# Notebook: an antibody Fv against a YozE SAM-like domain-containing protein

Target, YozE SAM-like domain-containing protein (marine sediment metagenome): MRTKYTEDFEMFWKNWPGRYNPDGPARKVGKRDAFEIWKTMDDEDRQDAISVLERVSYIGTKYLPDAHRWLKRRMWEDCLKT

Starting Fv, heavy chain (H:) and light chain (L:), each numbered sequentially from its first residue: VH: QVQLQESGPGLVKPSETLSLTCTVSGGSINSPNRGWGWIRQPPGKGLEWIGSIDDSGSTYYNPSLKSRVTISVDTSKNQFSLKMNSMTAADTAVYYCARQNMPITVGRNVLPLLNFNYWGQGTLVTVSS VL: QSALTQPPSVSGAPGQRVAISCTGSSAVIGADNRVHWYQQLPRTAPKLLIYGKDNRSSGVPDRFSGSQSGTSASLVITGLQPEDEADYFCQSTKDGTGIQVFGTGTKVTVL

Here is the predicted structure of the unmutated complex.
């Protein structure tokens, strides 16, 4: 049975840069696992996570974890600090 | 967790000015991508948006009310306020303050949003002689 | 007169499915705006249920779902519970204006 993703999560996933892959293009894995975390997040947290995605992409992805771990660890908060 | 609380008089005389304040706690009124709005509900009736102020300080008002409404922010007190001139009996309502999510843009993609995700408990304002 | 129209009331028995429509012009329901849904229990403030057409707000049970297509949006409640008896309002933004519009409201009665 196919998971139905919400519009805000699809926007997050579409703009998630993917994990560094020394052998080729960056990879995105664990979409369902990321969505399970997403569903538990407050609305504000979801929006904050989306809002920093351009910054995550710009800084680079060498040490970037997979999306579900990034969400579980609340790593968007580090990008909001200034 | 963000919380909102309305304060102000419960009774206003006809033709007088209503002044309400919303105190924000558990978060900053200056947070980016956040706006602040006022919504009212006459007893037994539906919700009517009065106006909002966005994170750039721009204000937006219900066209039917805009000639007599002012919304402002006091960042030093973490508060925003509503002033409504020339009150009449038709303005008797419960007044709510609420936090509004502003649109989010990533590249060419936009989430329009503009929903109200946290609400105060509401304060009844009665307009009577 | 509200630019967003809802039926005044709907009803269902516990466990049943009810649907609430929200209709308007293309200026209030279309590609550039999203419909949100609020629940208002008696003598309480409205509470966000669904935002951005199909996203459940934190803590909202899976039996609530939203959709938007054309100039219409829908809130569906499956497995209707007695505590779902409330007023429900849709909300959207008029294109390019920053003007917020609430729907006319729907009373859900659990039989």
């Amino acid at each position: 049975m196919r998971t139905k993703y919400t519009e805000d999560f699809e926007m997050f996933w579409k703009n998630w840069p993917g994990r560094y892959n020394p052998d080729g293009p960056a990879r995105k894995v664990g979409k369902r696992d990321a969505f399970e975390i997403w569903k538990t997040m407050d609305d504000e947290d979801r929006q904050d996570a989306i809002s920093v995605l351009e910054r995550v992409s710009y800084i680079g992805t060498k040490y970037l974890p997979d999306a579900h771990r990034w969400l579980k660890r609340r790593m968007w908060e580090d990008c909001l600090k200034t | 967790q963000v919380q909102l609380q309305e304060s102000g008089p419960g009774l206003v005389k006809p033709s007088e000015t209503l002044s309400l304040t919303c105190t924000v706690s558990g978060g900053s009124i200056n947070s980016p991508n956040r706006g602040w709005g006022w919504i009212r509900q006459p007893p037994g009736k539906g919700l009517e948006w009065i106006g909002s102020i966005d994170d750039s300080g721009s204000t937006y008002y219900n066209p039917s009310l805009k000639s007599r409404v002012t919304i402002s922010v006091d960042t030093s007190k973490n508060q925003f306020s509503l002033k409504m001139n020339s009150m009449t009996a038709a303005d008797t309502a419960v007044y709510y303050c609420a936090r509004q999510n502003m649109p989010i843009t990533v590249g060419r993609n936009v989430l329009p949003l503009l929903n109200f995700n946290y609400w105060g408990q509401g304060t009844l304002v009665t307009v009577s002689s | 007169q509200s630019a967003l129209t809802q039926p005044p009331s709907v009803s269902g028995a516990p466990g049943q499915r009810v649907a609430i429509s929200c209709t308007g012009s293309s200026a209030v329901i279309g590609a550039d705006n999203r419909v949100h849904w609020y629940q208002q229990l008696p003598r309480t403030a409205p509470k966000l249920l669904i935002y951005g057409k199909d996203n459940r707000s934190s803590g909202v049970p899976d039996r609530f779902s939203g959709s938007q297509s054309g100039t219409s949006a829908s809130l569906v409640i499956t497995g209707l519970q007695p505590e779902d008896e409330a007023d429900y309002f849709c909300q959207s933004t008029k294109d390019g204006t920053g003007i917020q519009v609430f729907g006319t409201g729907t009373k859900v009665t659990v039989l």

Every structure and every binding outcome below was computed by a model; none was measured, and none should be read as an experimental finding.

## CDR-H3 and the edge of CDR-L2

Round 1 paired two edits, H:L113T in CDR-H3 and L:S57N in CDR-L2. The double variant was inferior to the baseline by the score, so the starting design stayed in place. In that design, H:Leu113 packed against the target's Gln47, while L:Ser57 hydrogen-bonded to the target's Asp43. Neither replacement side chain was placed with confidence, so no new contact could be relied on. Threonine is smaller and more polar than leucine, which may have weakened the packing, but the two edits came together and the blame cannot be divided.

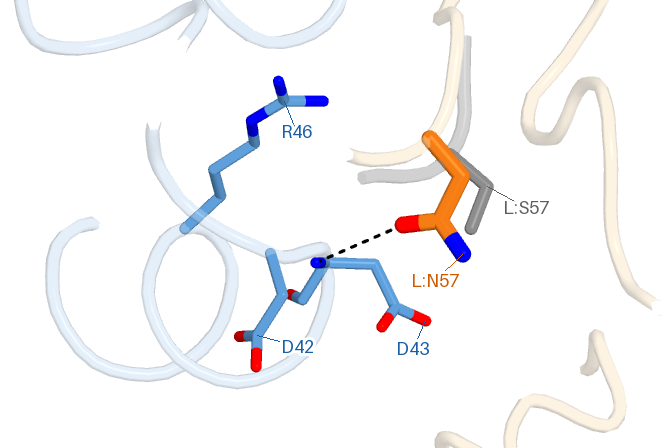
Close-up of L:S57N, with the old side chain in gray, the new one in orange and the target's Asp42, Asp43 and Arg46 in blue. Each close-up shows one of several predicted models, with close polar atoms joined by dashes; the text follows the consensus of the predictions, so the two can differ.

Round 2 made the edit H:V110F, also in CDR-H3. Predicted affinity fell, and the baseline was kept. H:Val110 had only grazed the target's Met11, so there was little contact to lose. The phenylalanine had no dependable position in the model. Its ring is much bulkier than valine, and one inference is that the loop had no ready space for it beside the target.

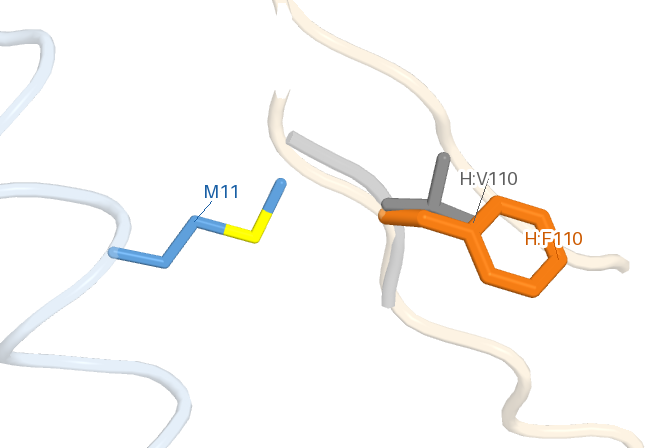
Close-up of H:V110F near the target's Met11.

Round 3 put an acid into the same loop with H:G107D. Computed binding went down by a large margin, and the edit was dropped. H:Gly107 has no side chain to offer; its contribution was a hydrogen bond from its own backbone to the target's Glu54. With aspartate there, the model no longer gave a trustworthy placement for the residue. A negative charge brought near Glu54, itself negative, would be expected to repel, and that is the likeliest reason for the drop.

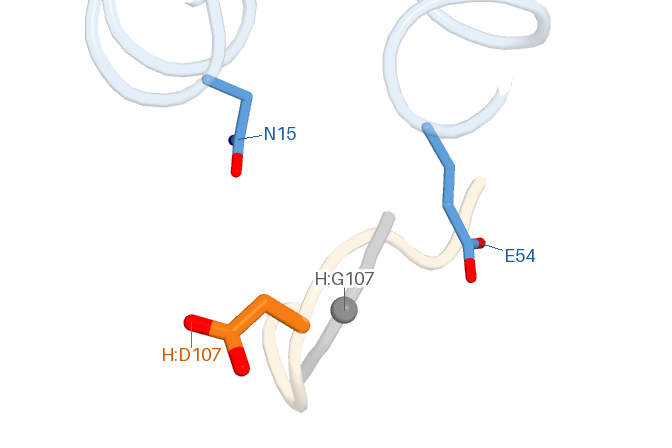
Close-up of H:G107D with the target's Asn15 and Glu54.

Round 4 tested H:N101Q, which lengthens a CDR-H3 side chain by one carbon and keeps its amide. The variant was superior by the score and became the new baseline. The contacts do not explain why. H:Asn101 had hydrogen-bonded to the target's Gln47 and packed against it, whereas H:Gln101 made only a light touch there. Elsewhere in the loop, H:Leu111 lost its packing on the target's Met11. On paper the interface looked thinner, yet the prediction improved.

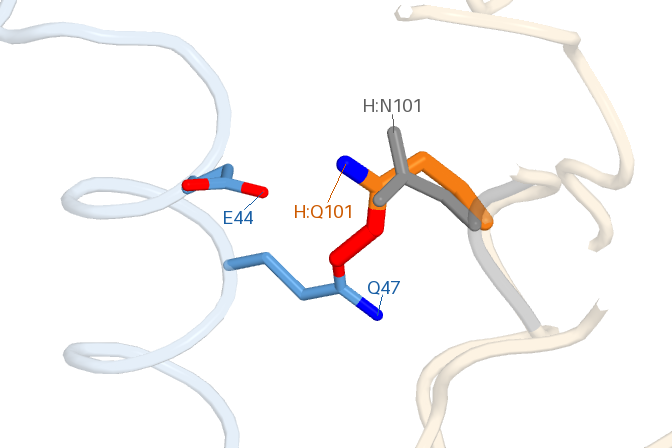
Close-up of H:N101Q with the target's Glu44 and Gln47.

Round 5, starting from the design with H:Gln101, made the edit H:N109F. It was predicted to diminish binding, and the baseline did not change. H:Asn109 had packed on the target's Met11 and Lys14 and hydrogen-bonded to Lys14 and Asn15. The phenylalanine kept only the packing on Lys14, although H:Leu111 regained its contact with Met11. The probable fault is bulk: a large, nonpolar ring took the place of a compact, polar side chain.

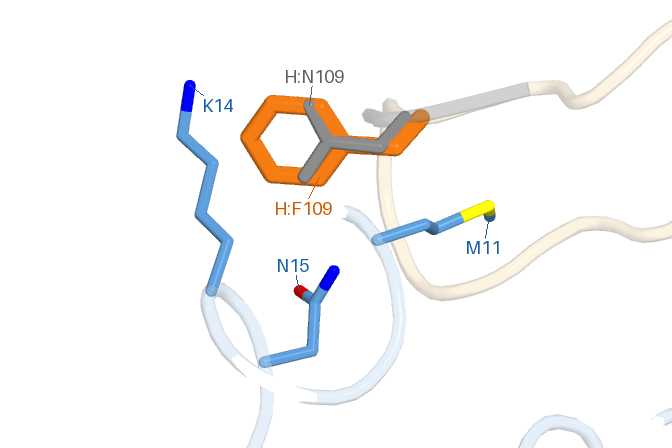
Close-up of H:N109F with the target's Met11, Lys14 and Asn15.

## CDR-H3 alongside the light-chain loops

Round 6 combined H:L114Y in CDR-H3 with L:K94P in CDR-L3. Predicted affinity rose, and both edits were carried forward. Neither position had a steady contact with the target, before or after, so any benefit must have been indirect. Two arginines did shift toward the target's Glu44: the side chain of H:Arg34 gained a hydrogen bond to its backbone, and H:Arg99 now packed against it. H:Asn109 lost its packing on Lys14. Which of the two edits mattered, or whether both did, cannot be told from this round.

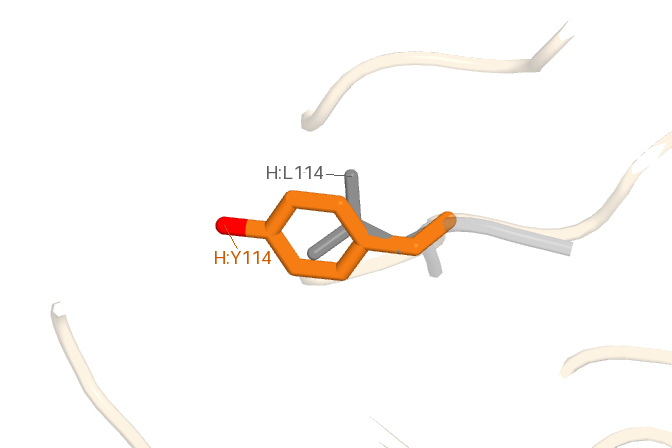
Close-up of H:L114Y, where no target residue lies close enough to be drawn.

Round 7 returned to CDR-L2 with L:S57N, this time alone and on the updated baseline. By the score it was inferior, and serine was retained. L:Ser57 had hydrogen-bonded to the target's Asp43. The asparagine was now clearly placed, hydrogen-bonding to the backbone of Asp43 and packing on that residue. Other contacts were reshuffled: H:Asn115 and H:Asn117 gained hydrogen bonds to Asp43, while H:Asn109 lost its bond to Asn15 and L:Asp54 lost its bond to the backbone of Glu7. The contact list alone does not account for the fall; perhaps the larger side chain disturbed its neighbors.

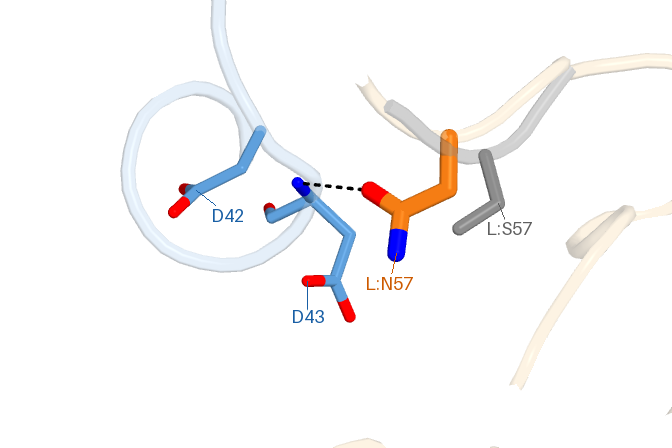
Close-up of L:S57N with the target's Asp42 and Asp43.

Round 8 revisited H:Gly107, now with the edit H:G107E. Computed binding went down, and glycine stayed. The backbone hydrogen bond to the target's Glu54 survived, and the new side chain even packed on Glu54. That contact, however, set two negative charges close together, and repulsion between them is a reasonable explanation for the loss. H:Asn109 also gave up its hydrogen bond to Asn15.

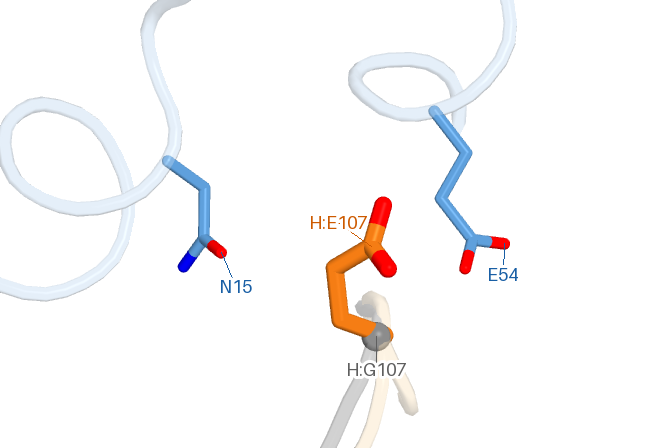
Close-up of H:G107E with the target's Asn15 and Glu54.

## The light-chain face: CDR-L1, CDR-L2 and framework position 51

Round 9 shortened a CDR-L2 side chain with L:N55S. The edit was predicted to boost binding, and the baseline moved on with serine at this position. L:Asn55 had hydrogen-bonded to the target's Thr6 and to the backbone of Asp8, and had packed on Asp8. L:Ser55 kept a single hydrogen bond, to Asp8, while H:Leu111 regained packing on Met11 at a distance. The direct contacts became fewer, so they do not explain the gain; a smaller polar group may simply sit more comfortably here.

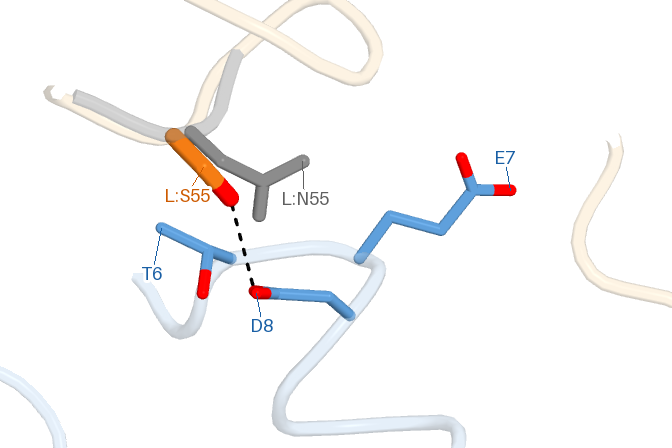
Close-up of L:N55S with the target's Thr6, Glu7 and Asp8.

Round 10 reversed a charge in CDR-L1 with L:R34E. Predicted affinity fell, and the arginine was kept. L:Arg34 had packed on the target's Glu7 and formed a salt bridge with it. Glutamate at the same place put one negative charge near another. Exchanging an attraction for a repulsion is the plain inference, and H:Leu111 lost its packing on Glu7 as well.

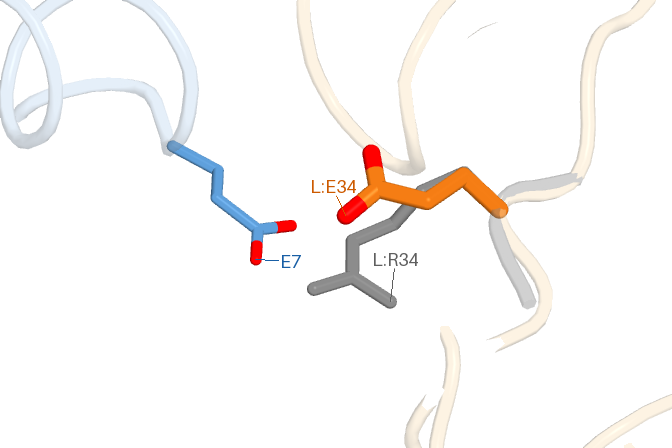
Close-up of L:R34E facing the target's Glu7.

Round 11 made the edit L:Y51D, at a framework position bordering CDR-L2. The result was far inferior by the score, and the baseline held. L:Tyr51 had hydrogen-bonded to the target's Asp8 and Arg46 and packed on Asp8 and Asp43. The aspartate did none of this and sat close to both of those acids. Losing a broad aromatic side chain while adding a like charge probably accounts for much of the damage. Nearby, L:Lys53 lost its salt bridge with Glu7, and L:Ser58 lost its hydrogen bond to Asp42.

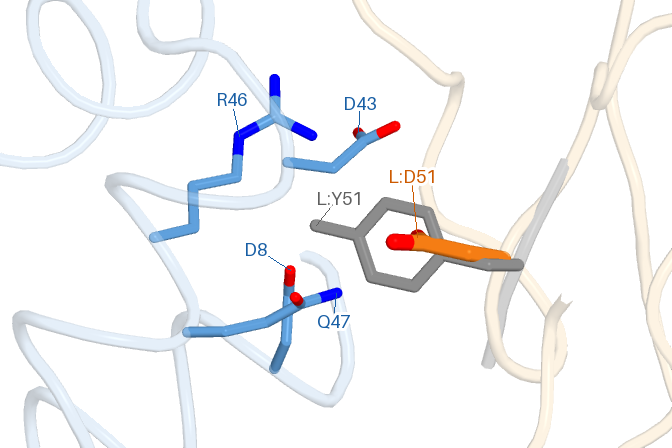
Close-up of L:Y51D with the target's Asp8, Asp43, Arg46 and Gln47.

Round 12 joined H:N33G in CDR-H1 with L:R56K in CDR-L2. Computed binding was essentially level with the baseline, which was left as it was. H:Asn33 had only brushed the target's Ser51, and glycine made no steady contact. At L:56, the hydrogen bond to the target's Arg46 comes from the binder's backbone, and it persisted with lysine. That fits a neutral result, although small opposing effects of the two edits could also have cancelled.

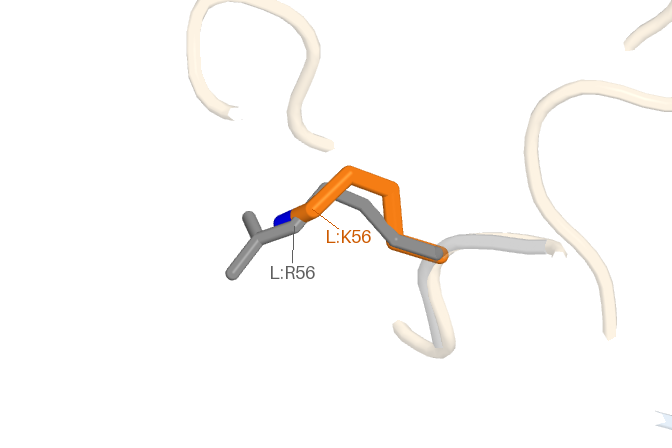
Close-up of L:R56K, where no target residue lies close enough to be drawn.

Round 13 replaced the recently adopted serine in CDR-L2 through L:S55R. Predicted affinity dropped sharply, and serine remained. L:Ser55 had been hydrogen-bonding to the target's Asp8; the arginine could not be placed reliably. A positive charge near Asp8 might have been expected to help, so the likely obstacle is the size of the long side chain.

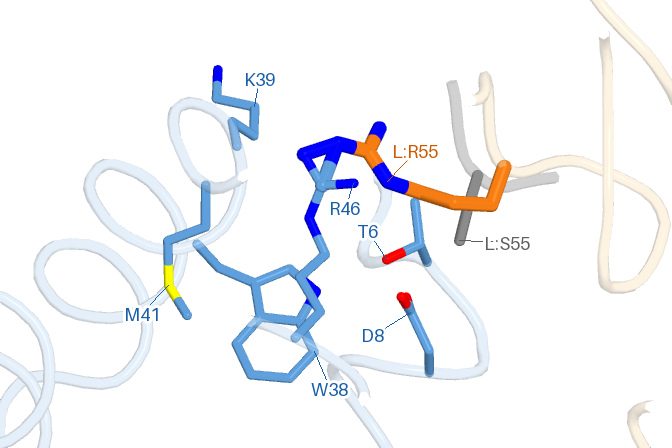
Close-up of L:S55R with nearby target residues including Thr6, Asp8, Met41 and Arg46.

## CDR-H3 along the target's helices

Round 14 tried the smallest possible side chain at H:107 with H:G107A. By the score it was on a par with the baseline, and glycine was kept. The backbone hydrogen bond to the target's Glu54 was unchanged. Alanine adds only a small, uncharged methyl group, which the site apparently tolerates.

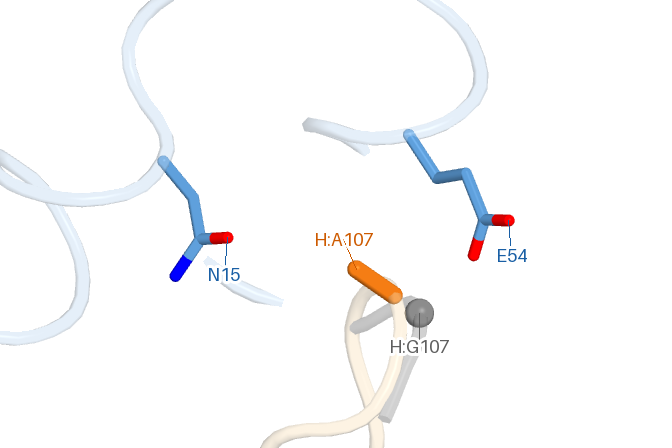
Close-up of H:G107A with the target's Asn15 and Glu54.

Round 15 made the edit H:N115Q. It produced no meaningful shift in predicted affinity, so asparagine stayed. Both side chains made only slight contact with the target's Gln47, and both carry the same amide group. H:Val106 lost its packing on Met11 and Glu54 in this model, yet the score did not register a clear penalty.

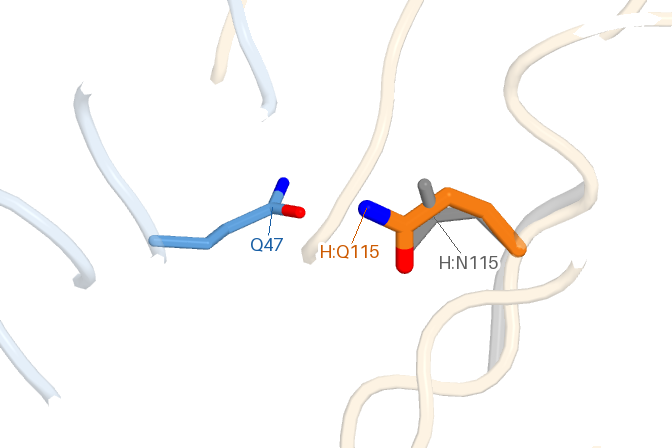
Close-up of H:N115Q near the target's Gln47.

Round 16 exchanged one branched hydrocarbon side chain for another with H:L113I. Computed binding held steady, and leucine was retained. H:Leu113 had been touching the target's Gln47 lightly in this baseline, and the isoleucine packed on it more definitely. The two side chains match in size and polarity, which suits the even result.

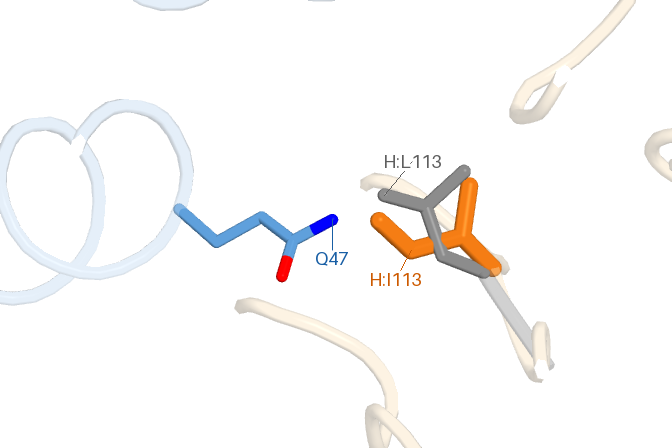
Close-up of H:L113I with the target's Gln47.

Round 17 trimmed H:109 with H:N109S. The prediction was about equal to the baseline, which again stood. H:Asn109 had packed on the target's Met11 and hydrogen-bonded to Lys14 and Asn15; serine kept the packing but neither hydrogen bond. H:Val106 also lost its contact with Glu54. Those polar contacts therefore seem to count for little in the prediction, provided the side chain stays small.

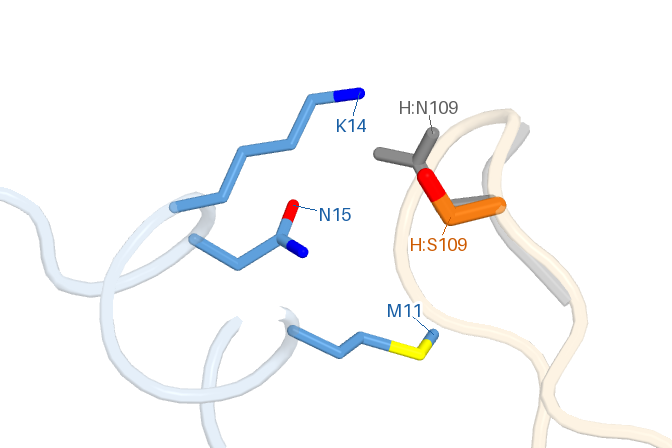
Close-up of H:N109S with the target's Met11, Lys14 and Asn15.

Round 18 coupled H:V106I with H:N117D, both in CDR-H3. The pair was predicted to diminish binding, and neither edit was adopted. H:Ile106 reproduced the valine's packing on the target's Met11, Asn15, Ile50, Leu53 and Glu54. H:Asn117 had hydrogen-bonded to Glu44, but the aspartate made no steady contact. Around the same glutamate, H:Arg34 and H:Arg99 lost their packing. An added negative charge near Glu44 is a plausible cause, though the round does not separate the two edits.

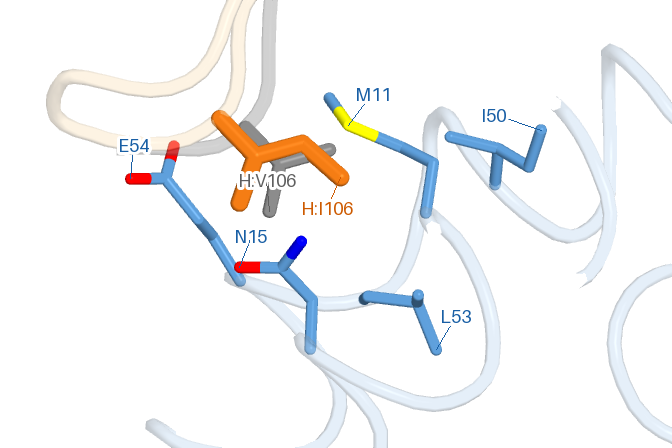
Close-up of H:V106I with the target's Met11, Asn15, Ile50, Leu53 and Glu54.

The overall best was the design carried out of round 9, combining H:N101Q, H:L114Y, L:K94P and L:N55S. It was predicted to bind far better than the starting Fv.

Final Fv: VH: QVQLQESGPGLVKPSETLSLTCTVSGGSINSPNRGWGWIRQPPGKGLEWIGSIDDSGSTYYNPSLKSRVTISVDTSKNQFSLKMNSMTAADTAVYYCARQQMPITVGRNVLPLYNFNYWGQGTLVTVSS VL: QSALTQPPSVSGAPGQRVAISCTGSSAVIGADNRVHWYQQLPRTAPKLLIYGKDSRSSGVPDRFSGSQSGTSASLVITGLQPEDEADYFCQSTPDGTGIQVFGTGTKVTVL

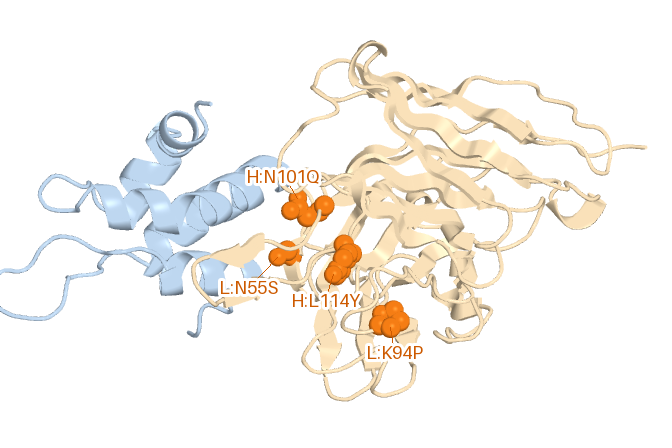
The whole final complex, with the target in pale blue, the binder in pale orange and the side chains that differ from the start as orange spheres.

## What this target wants from a binder

The predictions favor a binder that respects an acidic surface. H:Arg34 and H:Arg99 meet Glu44, with H:Arg34 also reaching Asp48, while L:Arg34 and L:Lys53 meet Glu7. Positive side chains suit these places. Acids did poorly at L:34, L:51 and H:107, and an acid at H:117 is suspect, though it was tried only alongside H:V106I. Positive charge is no cure-all: arginine at L:55 fared very badly.

In CDR-H3, H:107 calls for glycine or alanine, keeping the backbone bond to Glu54. H:109 suits a small polar residue, asparagine or serine, rather than phenylalanine, and H:110 also disfavored that ring. H:Val106 fills the nonpolar patch around Met11 and Ile50; isoleucine there was never judged alone. Leucine and isoleucine serve equally at H:113, as do asparagine and glutamine at H:115. Glutamine is preferred at H:101, for reasons the contacts leave open.

On the light chain, the predictions favor tyrosine at L:51 and serine at both L:55 and L:57. The gain from H:L114Y with L:K94P belongs to the pair until each is tested separately.